Q: What is the target?

A: A YCII-related domain-containing protein from Verrucomicrobiota, possibly just one domain of it. The site is a largely nonpolar surface formed by two helical stretches and nearby loops.

Q: Here is the target sequence: MKYALLVHQAQEYFDRPKDPAMASAGRAYGDALQAAGLLIGGGGLEAPQTATTVTLRDGKRHVHDGPYAETKEYLAGFAIIDAPNLDVALEWAARHPLAGHASIEVRPLLGSHFALGTAK

And the starting 67-residue minibinder: RRRFRRRNRRNGPLSDAQLAAFLDAFVDAMLDGDVDPEDFVPILANFTGLDPEEAREYLLELLEERR

Folding the sequences together gives this model.
Amino acid sequence: MKYALLVHQAQEYFDRPKDPAMASAGRAYGDALQAAGLLIGGGGLEAPQTATTVTLRDGKRHVHDGPYAETKEYLAGFAIIDAPNLDVALEWAARHPLAGHASIEVRPLLGSHFALGTAK
Amino acid sequence: RRRFRRRNRRNGPLSDAQLAAFLDAFVDAMLDGDVDPEDFVPILANFTGLDPEEAREYLLELLEERR
Repeated sequence: MKYALLVHQAQEYFDRPKDPAMASAGRAYGDALQAAGLLIGGGGLEAPQTATTVTLRDGKRHVHDGPYAETKEYLAGFAIIDAPNLDVALEWAARHPLAGHASIEVRPLLGSHFALGTAK
Repeated sequence: RRRFRRRNRRNGPLSDAQLAAFLDAFVDAMLDGDVDPEDFVPILANFTGLDPEEAREYLLELLEERR
């Protein structure tokens, strides 16, 4: 079953200077998922202030700078994995290098009708 | 003293190949001096489920072998 692993963290962690070890950890985590044959895709995201949000209201496009909503945590990254069950997905979420301060949300994808790549 | 780590490895799905793939991303960076090994210890401990001291011992052995 395909799961989204959604990484959420407080704004303060986006404001900190880059940590080379943590940047390398994100790549290492992805490589481990790929070695397990689970990785479909994913990546880290830039800080929420770089986001642009679009809505359609009364047939008109509205474009807003910034993240979708004001919240305690913002999306920092994501992975799409093909895991045999939820327990395996949760184990991998716990292994995420940011799990010590971020919240890793595990959510099943809607059915196989999505056009996604295959795990290796 | 910490010998149980070899017998008490997490029973999760982490294979040797998965662990090797995780480590390969760091080893060259640490050998080149781009990443301080001390900064990696807590990351490795979290990924493997090892205690930080066990993770440090494992990392130092690995760096010695790959030197």

How should I read your answers?

A: Structures and binding effects alike are computed, not measured, and may be mistaken. Each mutant is built on and compared with the running best. Substituted residues are always the binder's, and the residues they touch are the target's.

Q: Loop residue Gly12 grazes Glu91 and Arg95, Pro13 rests on Glu91, and Phe47 in helix 2 contacts Tyr29, Ala32, Trp92 and Arg95. Does G12M+P13E+F47V sacrifice binding strength?

A: Yes, predicted strength drops, and no reliable pose emerges. Valine may underfill the ring's space, and glutamate may repel the target's Glu91, but the effects can't be separated.

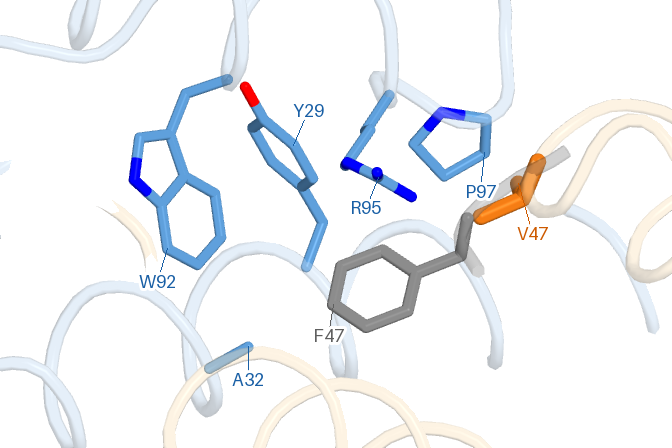
F47V near target Tyr29, Ala32, Trp92 and Arg95, with the old side chain gray, the new one orange and target residues blue. Throughout, dashed lines are the polar contacts of just the one model drawn; a bond that most other predictions lack is treated as absent in the text.

Q: Ile43 in helix 2 lies against Ala21, Met22 and Ala25. Give me a call on I43Y: keep, cut, or indifferent?

A: Keep; predicted binding improves, making this the running best. Tyr43 retains those contacts and reaches Pro97, while binder Phe40 meets target Ala25. The longer, flat side chain probably covers more nonpolar surface.

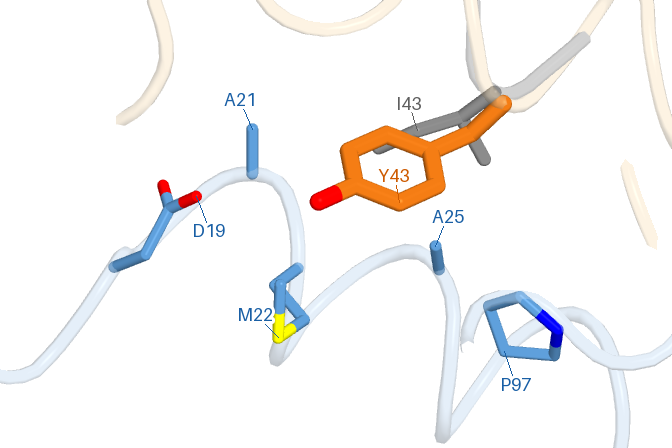
I43Y with target Ala21, Met22, Ala25 and Pro97.

Q: Asn46 in helix 2 hydrogen-bonds to the backbone of Ala94, Arg95 and His96, and Phe47 sits against Tyr29, Ala32, Trp92 and Arg95. What is the impact of N46Y+F47S?

A: Predicted strength decreases sharply, with no dependable pose. Losing the amide's hydrogen bonds, the ring's packing, or both could be responsible.

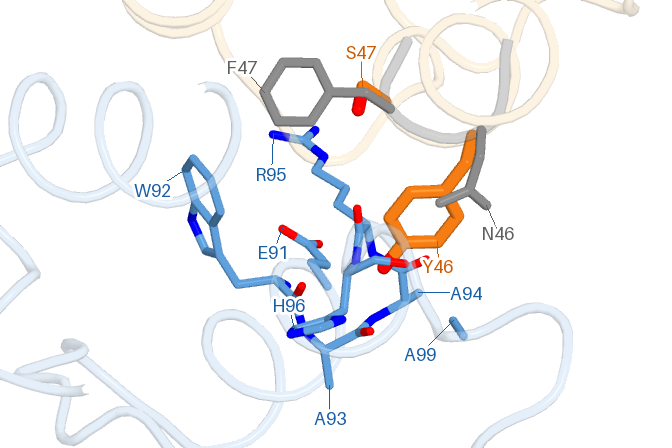
N46Y+F47S laid onto the earlier pose, near target Trp92, Ala94, Arg95 and His96.

Q: Phe22 in helix 1 covers Ala28, Tyr29 and Ala32, while loop residue Asp34 skims Pro20. Does F22L+D34F sacrifice strength?

A: Yes, modelled binding weakens and the pose is uncertain. Leucine may fit less well, or the new phenylalanine may disturb the binder's loop.

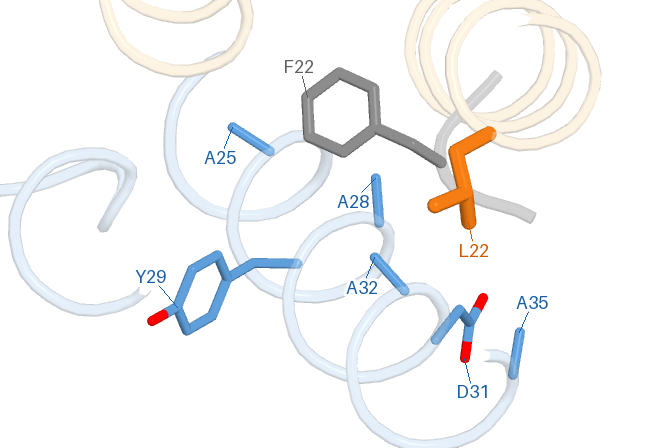
F22L with target Ala28, Tyr29 and Ala32.

Q: From those same contacts, what is your call on F22Q+D34L?

A: Cut; predicted binding is far worse, again without a settled pose. Polar glutamine probably suits that nonpolar patch poorly, though both mutants also remove binder Asp34.

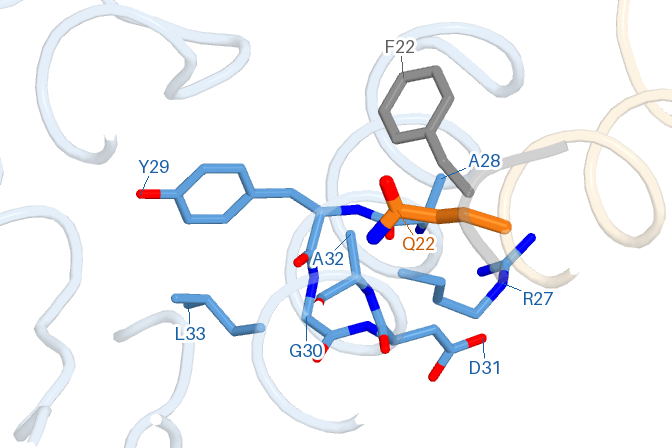
F22Q laid onto the earlier pose, near target Ala28, Tyr29 and Ala32.

Q: Loop residue Arg5 has no lasting contact. In helix 1, Gln18 touches Ala36 and Ala25 touches Ala28. Identify the impact of R5I+Q18P+A25S.

A: Predicted strength increases, and all three carry forward. Ile5 stays uninvolved, Pro18 nestles against Ala32, Ala36 and Trp92, and Ser25 hydrogen-bonds to Asp31 and the Ala28 backbone. Added packing and hydrogen bonding may both contribute.

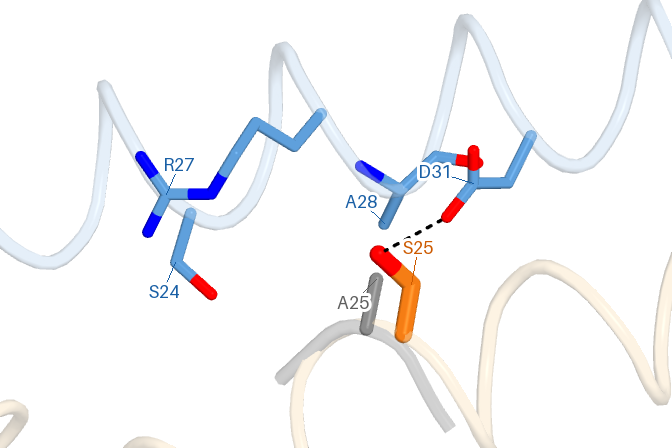
A25S with target Ala28 and Asp31.

Q: Neither Gly12 nor helix 1's Leu31 now holds a steady contact. Does G12S+L31V sacrifice strength?

A: No, predicted strength improves, giving a new running best. Ser12 hydrogen-bonds to Glu91, while Val31 makes no steady contact. Binder Asn11 gains target Leu38, Pro84 and Trp92, though some helix contacts fade, including Ser25's backbone bond. A better-anchored loop is a plausible reason.

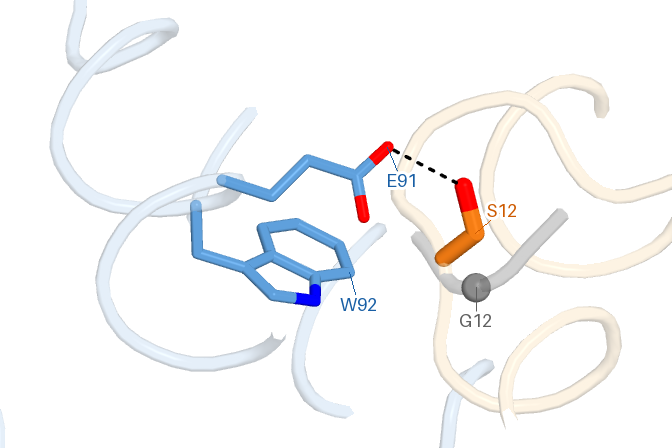
G12S with target Glu91 and Trp92.

Q: Ser25 touches Ala28 and hydrogen-bonds to Asp31. Phe47 fills its nonpolar patch and bonds through its backbone to Arg95. Keep, cut, or indifferent on S25K+F47L?

A: Cut; predicted binding worsens greatly. The pose shifts, Lys25 touches Asp31 without the hydrogen bond, Leu47 retains only Arg95, and binder Asn11 loses its contacts. Leucine seemingly can't replace the ring, though lysine's bulk may also matter.

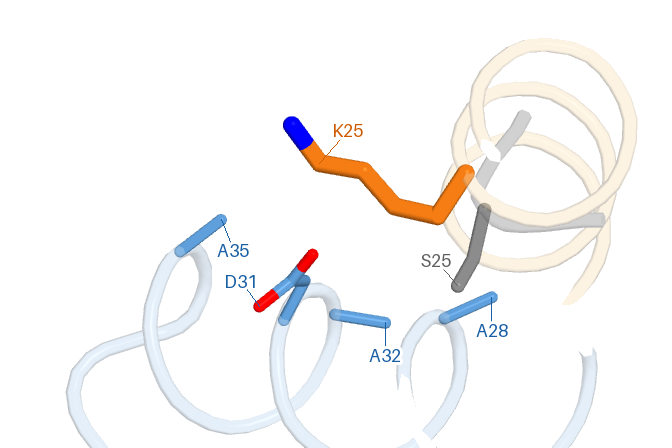
S25K near target Ala28, Asp31 and Ala32, with the old binder laid onto the new pose.

Q: Phe40 in helix 2 leans on Ala21 and Ser24. How does F40M affect binding?

A: Predicted strength is essentially unaffected, so Phe40 stays. Methionine reaches the same residues, suggesting a ring is unnecessary here. Binder Asn11 loses its contacts, while Leu14 and Phe22 gain some.

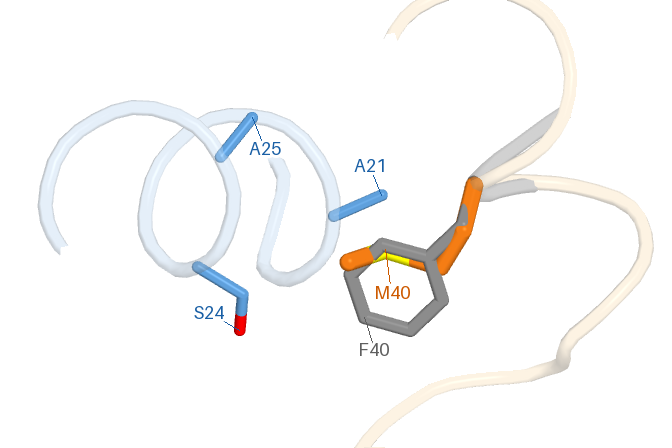
F40M with target Ala21, Ser24 and Ala25.

Q: Pro13 lies against Glu91, Trp92 and Arg95, and Ser25 bonds to Asp31. Does P13T+S25D sacrifice strength?

A: Yes, predicted strength falls. Thr13 hydrogen-bonds to Glu91 and Arg95 but leaves Trp92, and binder Asn11 disengages. Asp25 puts negative charge beside target Asp31, so repulsion probably contributes.

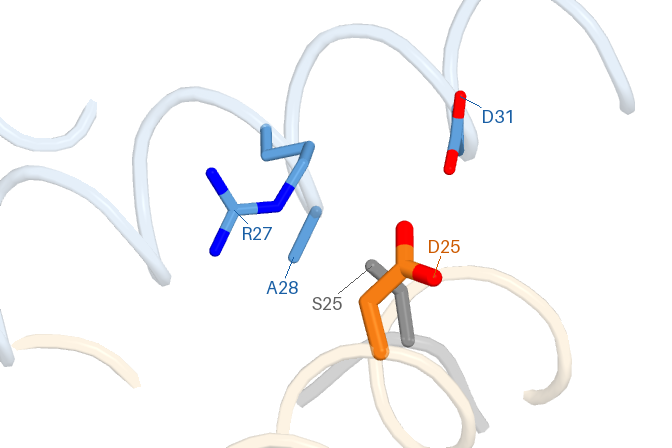
S25D with target Arg27, Ala28 and Asp31.

Q: Phe22 contacts Ala28 and Tyr29. Tyr43 spans Ala21, Met22, Ala25 and Pro97 and hydrogen-bonds to Asp19. Your call on F22V+Y43W?

A: Cut; modelled binding worsens. Val22 only brushes Ala28 and Ala32, and Trp43 keeps just Ala25. Thinner packing at both positions is the likely cause.

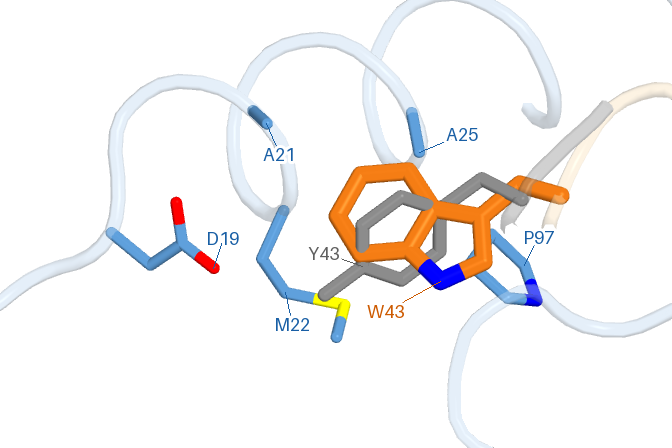
Y43W with target Asp19, Ala21, Met22, Ala25 and Pro97.

Q: Loop residue Val35 touches Pro20 and Ala21, Tyr43 has those same partners as before, and Asn46 bonds to the Arg95 and His96 backbone. Identify the impact of V35L+Y43F+N46D.

A: Predicted strength decreases steeply, and no trustworthy pose remains. Phenylalanine lacks the hydroxyl, and aspartate can't donate hydrogen bonds to backbone carbonyls. Either could matter, as could the larger leucine.

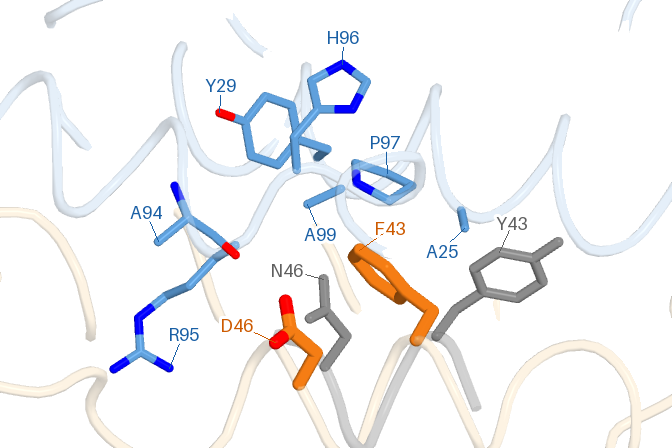
Y43F+N46D laid onto the earlier pose, near target Ala25, Arg95, His96 and Pro97.

Q: Loop residues Asn8 and Arg67 lack steady contacts, and Phe26 in helix 1 touches Ala25 and Ala28. Does N8S+F26L+R67Q sacrifice strength?

A: No, computed strength improves, and this becomes the running best. Leu26 touches only Ala28, Ser8 and Gln67 stay uninvolved, and binder Tyr43 loses its bond to target Asp19. The contacts don't explain the gain.

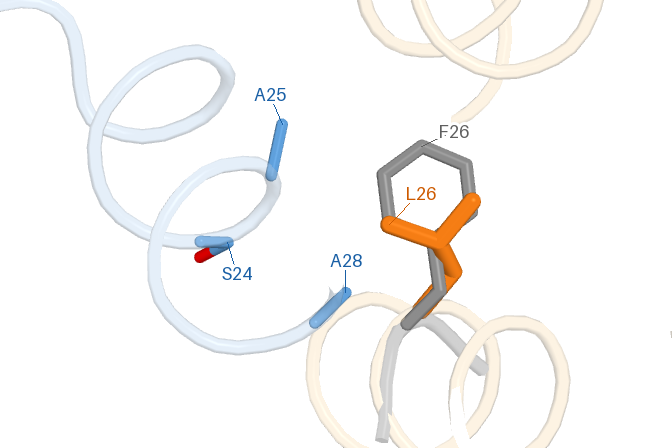
F26L with target Ser24, Ala25 and Ala28.

Q: Phe22 sits on Ala28 and Tyr29, and Phe40 on Ala21 and Ser24. Keep, cut, or indifferent on F22M+F40M?

A: Indifferent; predicted binding is about flat, so neither is adopted. Met22 adds Ala32, and Met40 keeps only Ala21. Long, flexible methionine can apparently stand in for both rings.

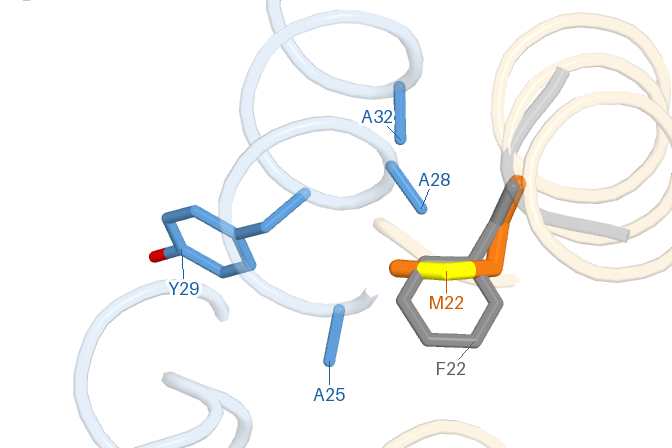
F22M with target Ala28, Tyr29 and Ala32.

Q: Ala17 in helix 1 grazes Ala35, and Phe40 still meets Ala21 and Ser24. What is the impact of A17R+F40L?

A: Predicted strength increases, and both join the running best. Arg17 remains marginal and Leu40 touches only Ala21, but binder Phe22 and Phe47 regain packing with target Ala32 and Arg95, respectively. The helices may seat better, though neither substitution is isolated.

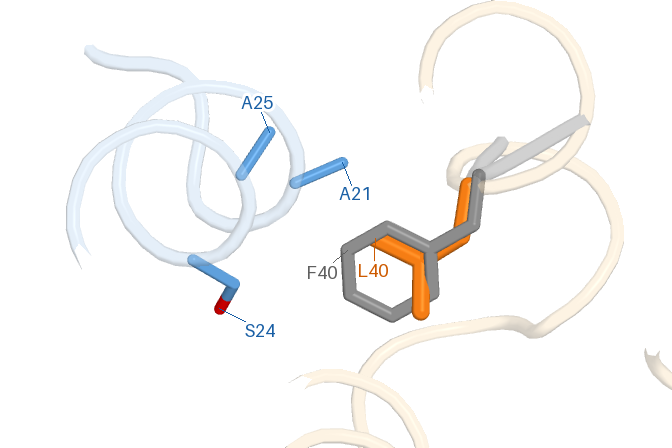
F40L with target Ala21, Ser24 and Ala25.

Q: Arg17 skims Ala35, and Tyr43 covers Ala21, Met22, Ala25 and Pro97. Does R17N+Y43W sacrifice strength?

A: Yes, predicted strength drops heavily. Both new residues keep the old partners, so contacts offer no explanation. Both mutants containing Trp43 fare worse, hinting at a poor fit, but each carries another substitution.

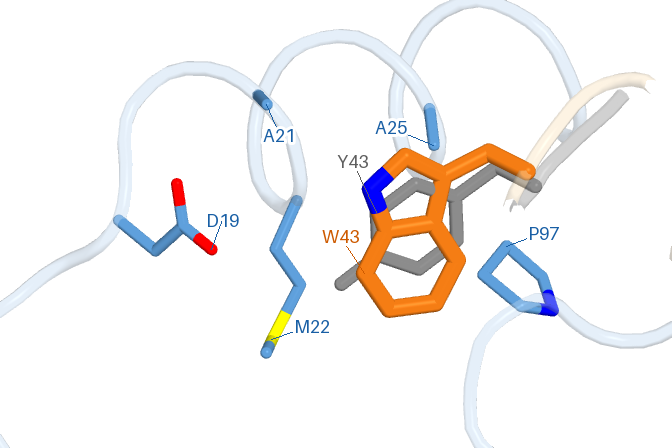
Y43W with target Ala21, Met22, Ala25 and Pro97.

Q: Ser12 bonds to Glu91, Phe22 covers Ala28, Tyr29 and Ala32, and Leu40 touches Ala21. Your call on S12A+F22W+L40E?

A: Cut; predicted binding is much worse, with no credible pose. Alanine removes a hydrogen-bonding hydroxyl, tryptophan may crowd its patch, and glutamate brings charge to a nonpolar contact.

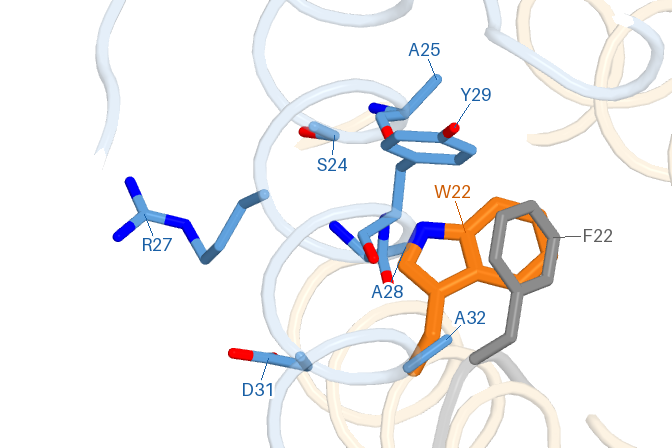
F22W laid onto the earlier pose, near target Ala28, Tyr29 and Ala32.

Q: Which design is best overall?

A: The one combining I43Y, R5I+Q18P+A25S, G12S+L31V, N8S+F26L+R67Q and A17R+F40L. It is predicted to bind far better than the start, with a confidently modelled interface.

Its sequence is: RRRFIRRSRRNSPLSDRPLAAFLDSLVDAMVDGDVDPEDLVPYLANFTGLDPEEAREYLLELLEERQ

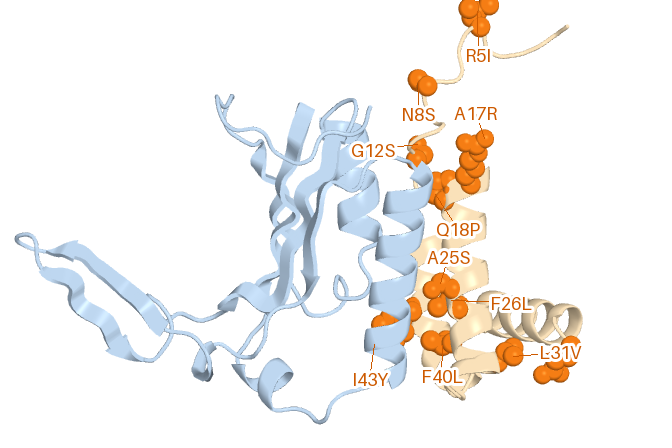
The final complex, target pale blue and binder pale orange, with side chains that differ from the start as orange spheres.

Q: What does this target want from a binder?

A: The predictions favor nonpolar coverage of its alanine-rich surface: binder Phe47 against target Tyr29, Ala32, Trp92 and Arg95, Tyr43 reaching Pro97, and phenylalanine or methionine at binder position 22. Binder Pro13 and Pro18 pack against target Trp92, and leucine suffices at binder positions 26 and 40.

Around that core, they favor small hydrogen-bonding side chains: binder Ser25 to target Asp31, Ser12 to Glu91, and Asn46 to the backbone of Arg95 and His96. Binder Arg9 also forms a salt bridge with target Glu91.

They disfavor smaller residues at binder position 47, tryptophan at 22 or 43, short or polar residues at 22, and acids at 13, 25, 40 or 46. Those cautions come from combined substitutions, so each is tentative.